# What makes an antibody Fv better against a GCN5-related N-acetyltransferase?

The target is a bacterial GCN5-related N-acetyltransferase, and residues are numbered sequentially along each chain shown.

Target: MIHIRPADKRDAPTVFPWRNSENVRKSSLSSQKINWEAHNAWFNASLLSQEKRLFMIESQNMAVGCLRFDFLENDAVEISIYLDPLQCGKGYGKEGLLQGIAWLSNAGFNFKKIIAKILPENVISKALFQSVGFNPKYEVFELELT

Starting antibody, heavy (VH) and light (VL): VH: QVQLQESGAEVMKPGASVKISCKATGYLSDNNFFEWVKQRPGHGLEWIGEIFASLGFTYYNEKFKGKATFTADTSSNTAYMQLSSLTSEDSAVYYCARIYKGKSYWGQGTTLTVSS VL: DIELTQSPATLSVTPGDSVSLSCRASQSVGDNLHWYQQKSHESPRLLIKYGSKLSSGIPSRFSGSGSGTDFTLSINSVETEDFGMYFCQQPVPQFITFGGGTKLEIK

The structures and binding effects below are plausible, but all are computed and none has been measured.

## 1. Light I96V

This candidate shortens a CDR-L3 side chain with light I96V, and it is predicted to bind more weakly than the template, here the starting antibody. I96 has no steady contact with the target, and the model does not settle on a trustworthy placement for V96. The contacts therefore don't explain the loss. The template stays as it was.

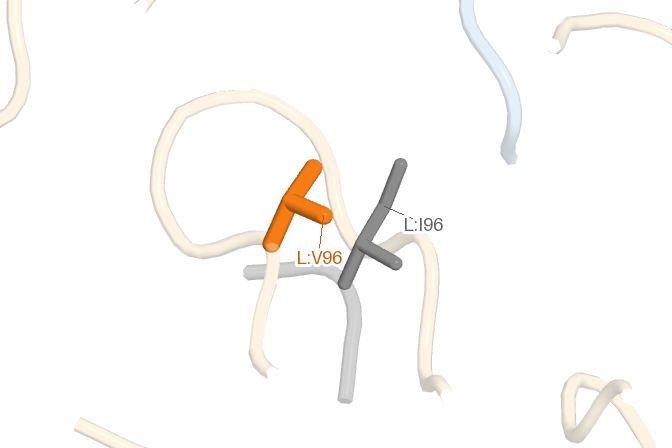
Close-up of light I96V, with the old side chain in gray and the new one in orange; target residues would be blue, but none is close enough to be drawn. Throughout, dashed lines are the polar contacts of just the one model drawn; the text goes by what most predictions agree on, which may be fewer bonds.

## 2. Heavy N31L

The edit heavy N31L, in CDR-H1, is predicted to be neutral. N31 packs against the target's N106, whereas L31 finds no lasting contact, and light Q94 also stops packing on the target's R53. Leucine cannot hydrogen-bond through its side chain, so it probably has little to offer a polar asparagine, though the lost contact seems to cost almost nothing here. The template is unchanged.

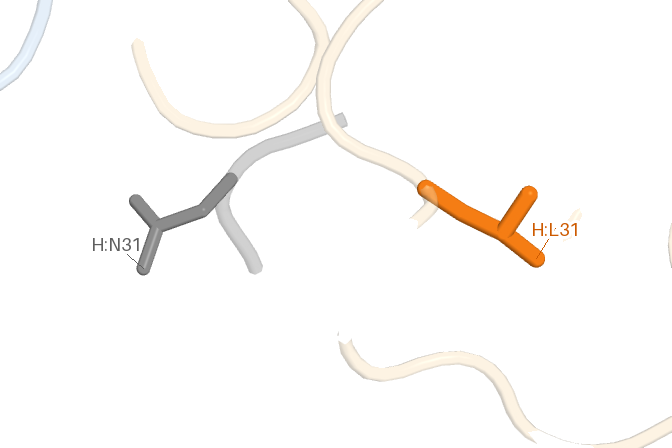
Close-up of heavy N31L, with the old binder laid onto the new pose; no target residue is close enough to be drawn.

## 3. Light G30R/I96V

Here light G30R, in CDR-L1, joins light I96V, and the pair is predicted to bind much more tightly. G30 comes only loosely near the target's D75. R30 forms a salt bridge with the target's E51, and its side chain hydrogen-bonds to the backbone of L72. V96 still has no steady target contact.

Around them, light D31 gains an H-bond to N110 and light P93 packs on F109, while light D1 loses its H-bond to Q50 and light N32 loses its contacts with F109 and N110. Since I96V alone is predicted to be deleterious, the gain most likely comes from G30R, whose positive charge suits the acidic E51. Both edits carry forward into the template.

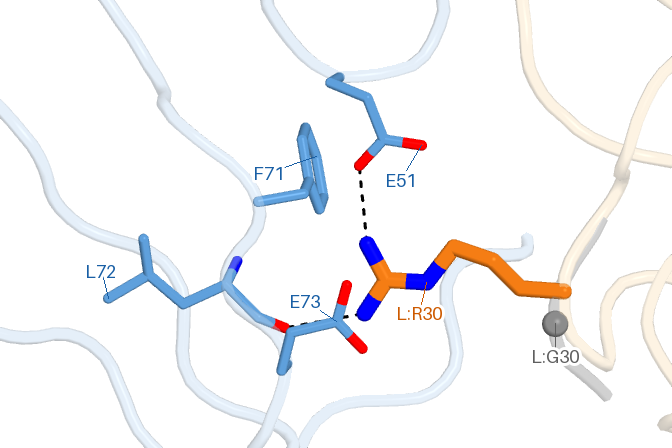
Close-up of light G30R, with the old binder laid onto the new pose, near the target's E51, F71, L72 and E73.

## 4. Heavy F57Y

Heavy F57Y, in CDR-H2, is predicted to be beneficial. F57 packs on the target's P6, F55 and W103, and Y57 keeps all three. Nearby, heavy N31 gains an H-bond to N106 while heavy L55 lets go of I4. The new hydroxyl has no listed H-bond, so the safest inference is that tyrosine keeps the aromatic packing and its added polarity is tolerated. The template now carries light R30, light V96 and heavy Y57.

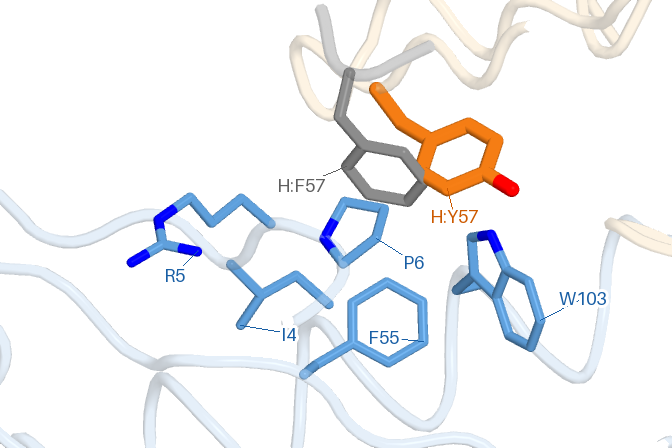
Close-up of heavy F57Y, with the target's I4, R5, P6, F55 and W103.

## 5. Light P93G

Replacing a CDR-L3 proline, light P93G is predicted to be strongly deleterious. P93 packs on the target's W103, A107 and F109, and its backbone hydrogen-bonds to R53. For G93 the model gives no placement worth trusting. Glycine has no side chain to fill that space and makes the loop more flexible, which probably accounts for the loss. The template keeps P93.

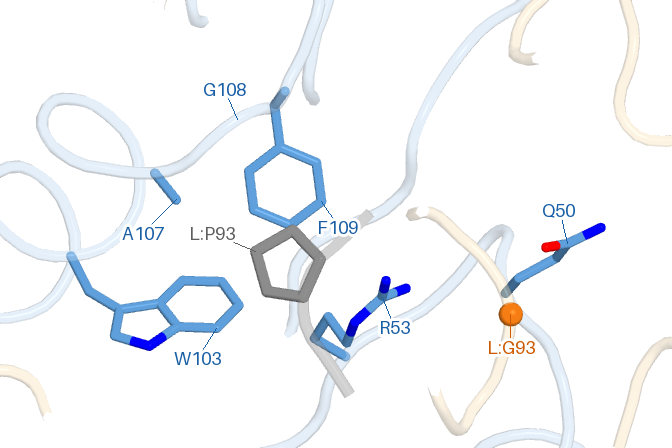
Close-up of light P93G, with the variant laid onto the earlier design's pose, near the target's Q50, R53, W103, A107, G108 and F109.

## 6. Light Q94D

One residue along CDR-L3, light Q94D is predicted to bind much more weakly. Q94 lies against the target's R53 and W103, while D94 has no reliable modelled position. A negative charge near R53 might look attractive, but aspartate is also shorter than glutamine, and the lost reach may matter more. Q94 remains in the template.

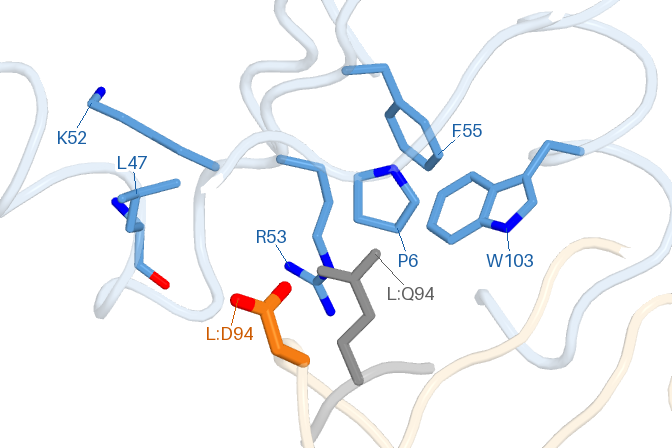
Close-up of light Q94D, with the variant laid onto the earlier design's pose, near the target's P6, L47, K52, R53, F55 and W103.

## 7. Heavy L55I with light P91I

Heavy L55I, in CDR-H2, and light P91I, in CDR-L3, together are predicted to be strongly deleterious. L55 packs on the target's Q99 and W103; I55 holds Q99 but swaps W103 for I4. P91 has no steady contact, whereas I91 packs on G108.

Heavy F52, light V92 and light P93 pick up contacts with A102, Q50 and F71. Against that, heavy F33 leaves W103 and A107, and light Q90 loses its H-bond to Q50. Those losses may outweigh the gains, but this candidate cannot say which edit is responsible. The template stands.

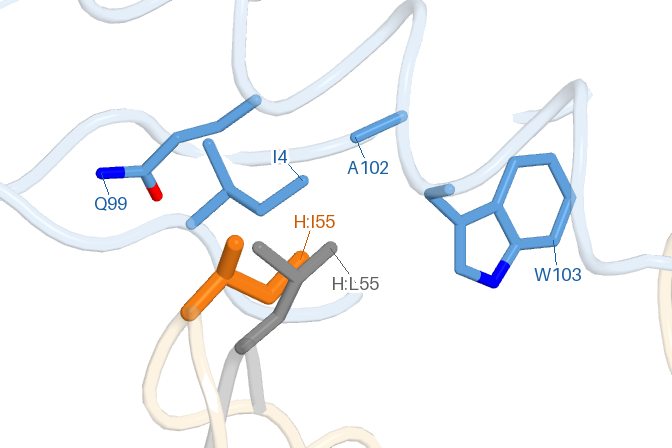
Close-up of heavy L55I, with the target's I4, Q99, A102 and W103.

## 8. Light P91I/V92L

Two neighboring CDR-L3 edits, light P91I and light V92L, give a candidate predicted to bind far more weakly. I91 again packs on the target's G108, a contact P91 lacks. V92 packs on F109, but L92 turns up against Q50 instead.

Heavy Y57 gains H-bonds to R53 and W103, and light P93 reaches F71. Heavy F33 loses A107, heavy L55 loses W103, and light Q90 loses its H-bond to Q50. The bulkier side chains may disturb a closely fitted loop, though the two effects can't be separated. Neither edit is kept.

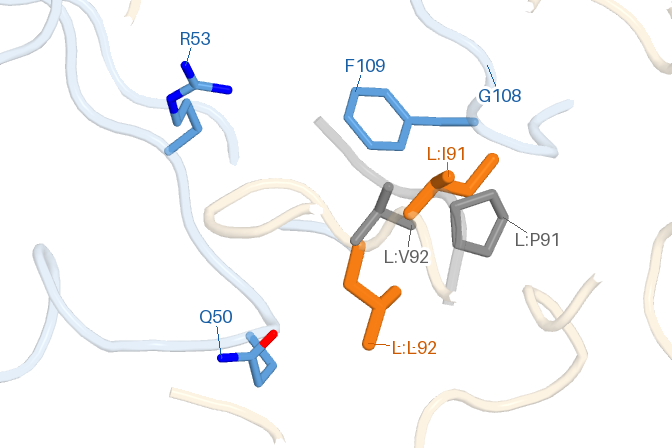
Close-up of light P91I/V92L, with the target's Q50, R53, G108 and F109.

## 9. Heavy L55I/G102R

This candidate pairs heavy L55I, in CDR-H2, with heavy G102R, in CDR-H3, and is predicted to be strongly deleterious. I55 packs on the target's I4 and Q99, without the W103 contact of L55. Position 102 has no steady target contact as either glycine or arginine.

Heavy F52 gains A102, heavy Y57 an H-bond to W103, and heavy K101 packing on G108. Meanwhile, heavy N31 leaves N106 and heavy F33 leaves W103 and A107. Arginine is far larger than glycine and might crowd the loop, but that is only an inference from size. The template does not change.

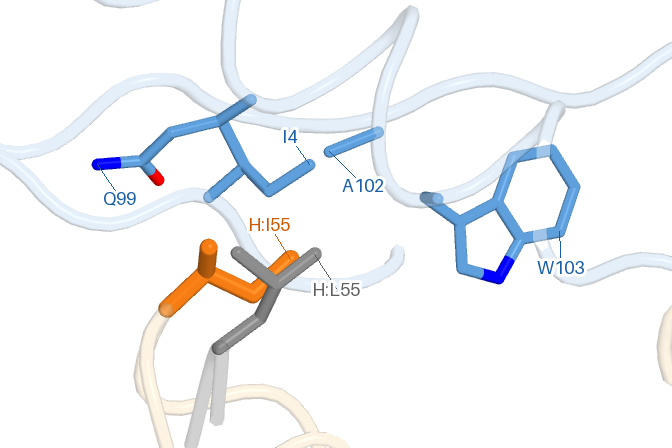
Close-up of heavy L55I, with the target's I4, Q99, A102 and W103.

## 10. Heavy K101G with light Q94D

Heavy K101G, in CDR-H3, is combined with light Q94D, and binding is predicted to be much weaker. K101 sits loosely near the target's S105, A107, G108 and F109. In the candidate the whole antibody is modelled in a different pose: the backbone of G101 hydrogen-bonds to R5, and D94 only grazes K9 instead of packing on R53 and W103. Q94D is already predicted to be harmful alone, so K101G can't be judged from this pair. The template holds.

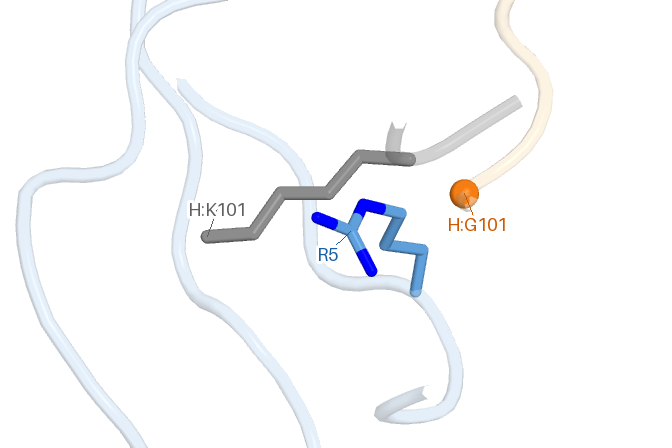
Close-up of heavy K101G, with the old binder laid onto the new pose, near the target's R5.

## 11. Light N32Y/Y50P

Light N32Y, in CDR-L1, and light Y50P, in CDR-L2, together are predicted to bind much more weakly. N32 lies loosely by the target's N110. Y50 does more, packing on N110 and using its side chain to hydrogen-bond to the backbone of G108. Neither new residue has a dependable placement. Proline cannot replace the tyrosine hydroxyl's H-bond, a likely part of the cost, but N32Y may contribute too. Both original residues stay.

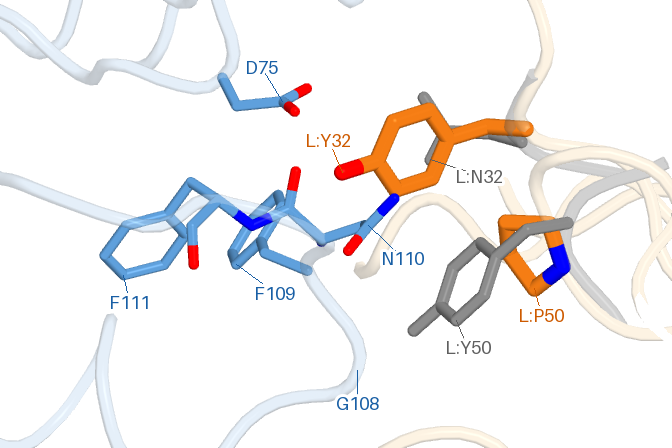
Close-up of light N32Y/Y50P, with the variant laid onto the earlier design's pose, near the target's D75, G108, F109, N110 and F111.

## 12. Heavy L55I

With heavy L55I as its only edit, this candidate is predicted to be neutral. I55 keeps the target's Q99 and W103 and adds I4, while heavy F52 gains A102. Leucine and isoleucine are similar in size and equally greasy, which fits the small effect. It also suggests that the large losses in candidates 7 and 9 depend on the partner edits or on the combinations. The template keeps L55.

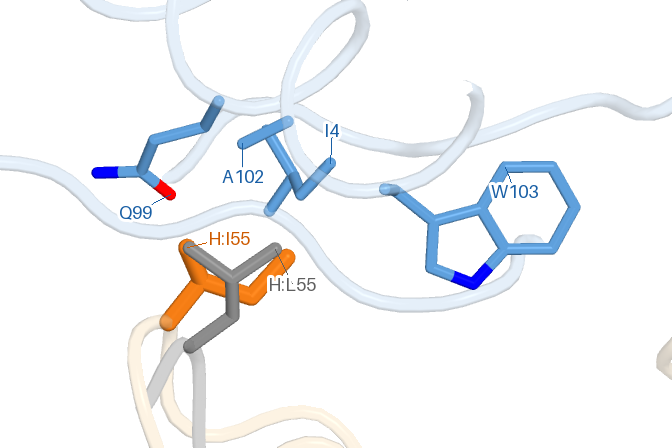
Close-up of heavy L55I, with the target's I4, Q99, A102 and W103.

## 13. Heavy K101G

Heavy K101G, now alone, is predicted to be strongly deleterious. The loose contacts of K101 with the target's S105, A107, G108 and F109 disappear, and the antibody shifts to another pose in which G101 merely skims R5 and D8. Losing a long side chain and gaining backbone flexibility in CDR-H3 may destabilize the original arrangement. K101 stays in the template.

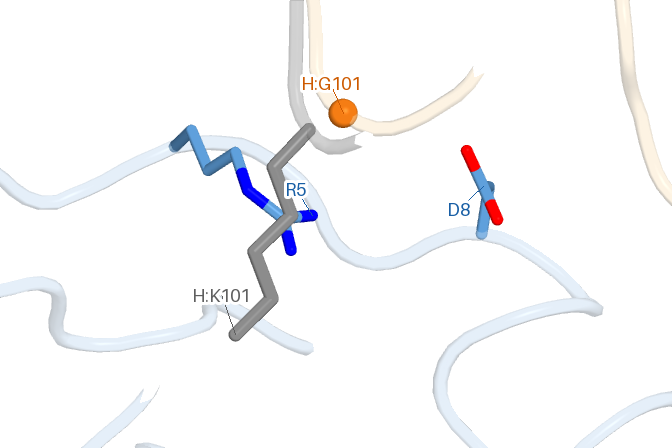
Close-up of heavy K101G, with the old binder laid onto the new pose, near the target's R5 and D8.

## 14. Heavy K101G with light P91I

Heavy K101G and light P91I together are predicted to bind far more weakly. K101 has its loose contacts and P91 no steady one; neither G101 nor I91 is placed with any certainty. K101G alone is enough to account for a large loss, so this candidate says little about P91I. The template is untouched.

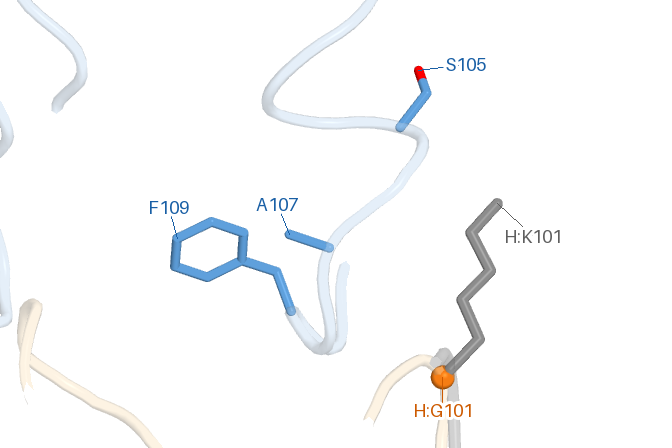
Close-up of heavy K101G, with the variant laid onto the earlier design's pose, near the target's S105, A107 and F109.

## 15. Heavy F52W/T58S

These two CDR-H2 edits, heavy F52W and heavy T58S, are predicted to be deleterious. W52 still packs on the target's W103 and N106, as F52 does, while S58 loses the light touch T58 has on P6.

Heavy Y57 gains packing on R5 and an H-bond to W103, and heavy Y100 reaches A107. However, heavy N31 leaves N106 and heavy F33 leaves W103 and A107. The larger tryptophan may displace its neighbors, though T58S could share the blame. The template stays put.

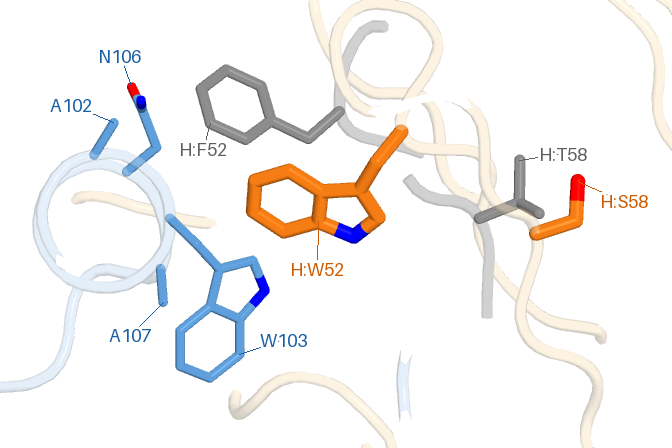
Close-up of heavy F52W/T58S, with the target's A102, W103, N106 and A107.

## 16. Heavy F33Y with light Q90R

Heavy F33Y, in CDR-H1, and light Q90R, in CDR-L3, make a candidate predicted to bind more weakly. F33 packs on the target's W103 and A107; Y33 keeps A107 but trades W103 for N106. R90 retains the H-bond of Q90 to Q50 and packs there as well.

Heavy R98, light P93 and light Q94 gain contacts with N106, G108 and R53. Light R30, D31 and Y50 lose H-bonds to F71, N110 and G108, which plausibly tips the balance. The edits can't be told apart, and the template is retained.

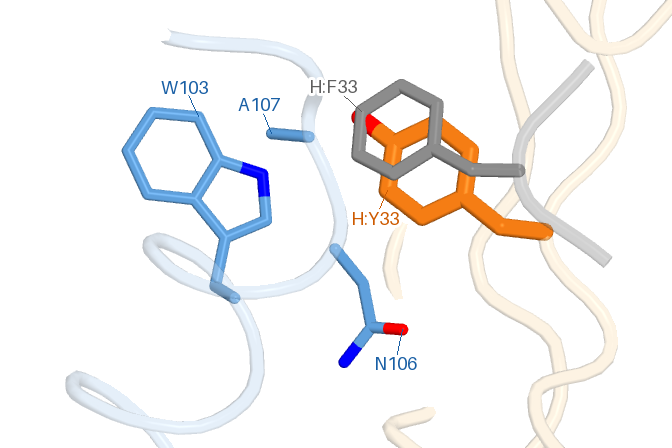
Close-up of heavy F33Y, with the target's W103, N106 and A107.

## 17. Heavy F52W with light V92T

Heavy F52W, in CDR-H2, and light V92T, in CDR-L3, are together predicted to be strongly deleterious. F52 packs on the target's W103 and N106, and V92 on F109; neither replacement has a credible placement. Threonine is more polar than valine, so it probably suits F109 less well, but F52W may also contribute. The template remains the same.

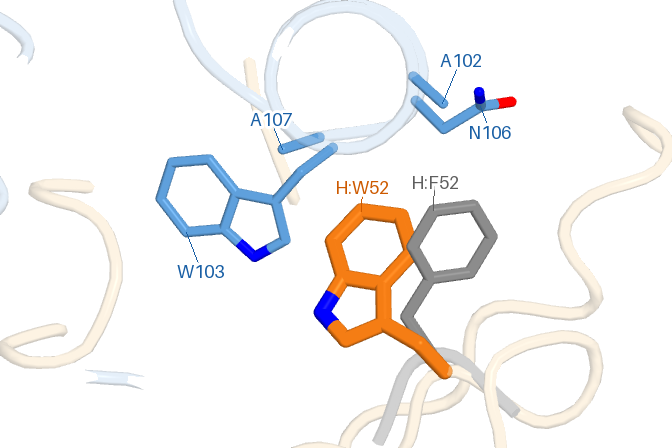
Close-up of heavy F52W, with the variant laid onto the earlier design's pose, near the target's A102, W103, N106 and A107.

## The best design

The best design is the template from candidate 4: the starting antibody with light G30R/I96V and heavy F57Y. It is predicted to bind much more tightly than the start.

Final antibody, heavy and light: VH: QVQLQESGAEVMKPGASVKISCKATGYLSDNNFFEWVKQRPGHGLEWIGEIFASLGYTYYNEKFKGKATFTADTSSNTAYMQLSSLTSEDSAVYYCARIYKGKSYWGQGTTLTVSS VL: DIELTQSPATLSVTPGDSVSLSCRASQSVRDNLHWYQQKSHESPRLLIKYGSKLSSGIPSRFSGSGSGTDFTLSINSVETEDFGMYFCQQPVPQFVTFGGGTKLEIK

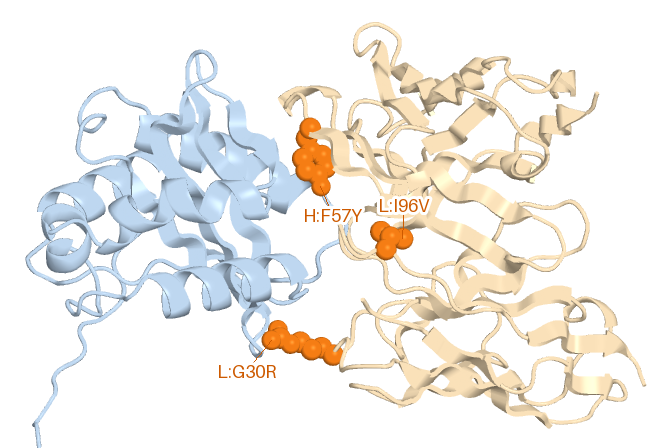
The whole final complex, with the target in pale blue, the binder in pale orange and the side chains that differ from the start as orange spheres.

## What this target wants from a binder

The predictions favor a greasy, aromatic heavy chain surface against the target's W103. Heavy F33, F52 and Y57 supply it, with L55 alongside. Tyrosine is favored at 57, and leucine or isoleucine serves about equally at 55. Tryptophan at 52 and tyrosine at 33 appear only in losing pairs, so the doubt there remains. Heavy K101 is worth keeping despite its loose contacts, since glycine is predicted to be costly.

On the light chain, position 30 favors a long, positively charged side chain that can reach E51, although R30 was never tried without V96. CDR-L3 calls for the most caution: P93 and Q94 both look important beside R53 and W103, and glycine at 93 or aspartate at 94 is best avoided. V92 offers a small greasy contact to F109, and Y50 an H-bond to G108; changes at both fared badly, but only alongside other edits. The same doubt covers isoleucine at light 91 and arginine at heavy 102.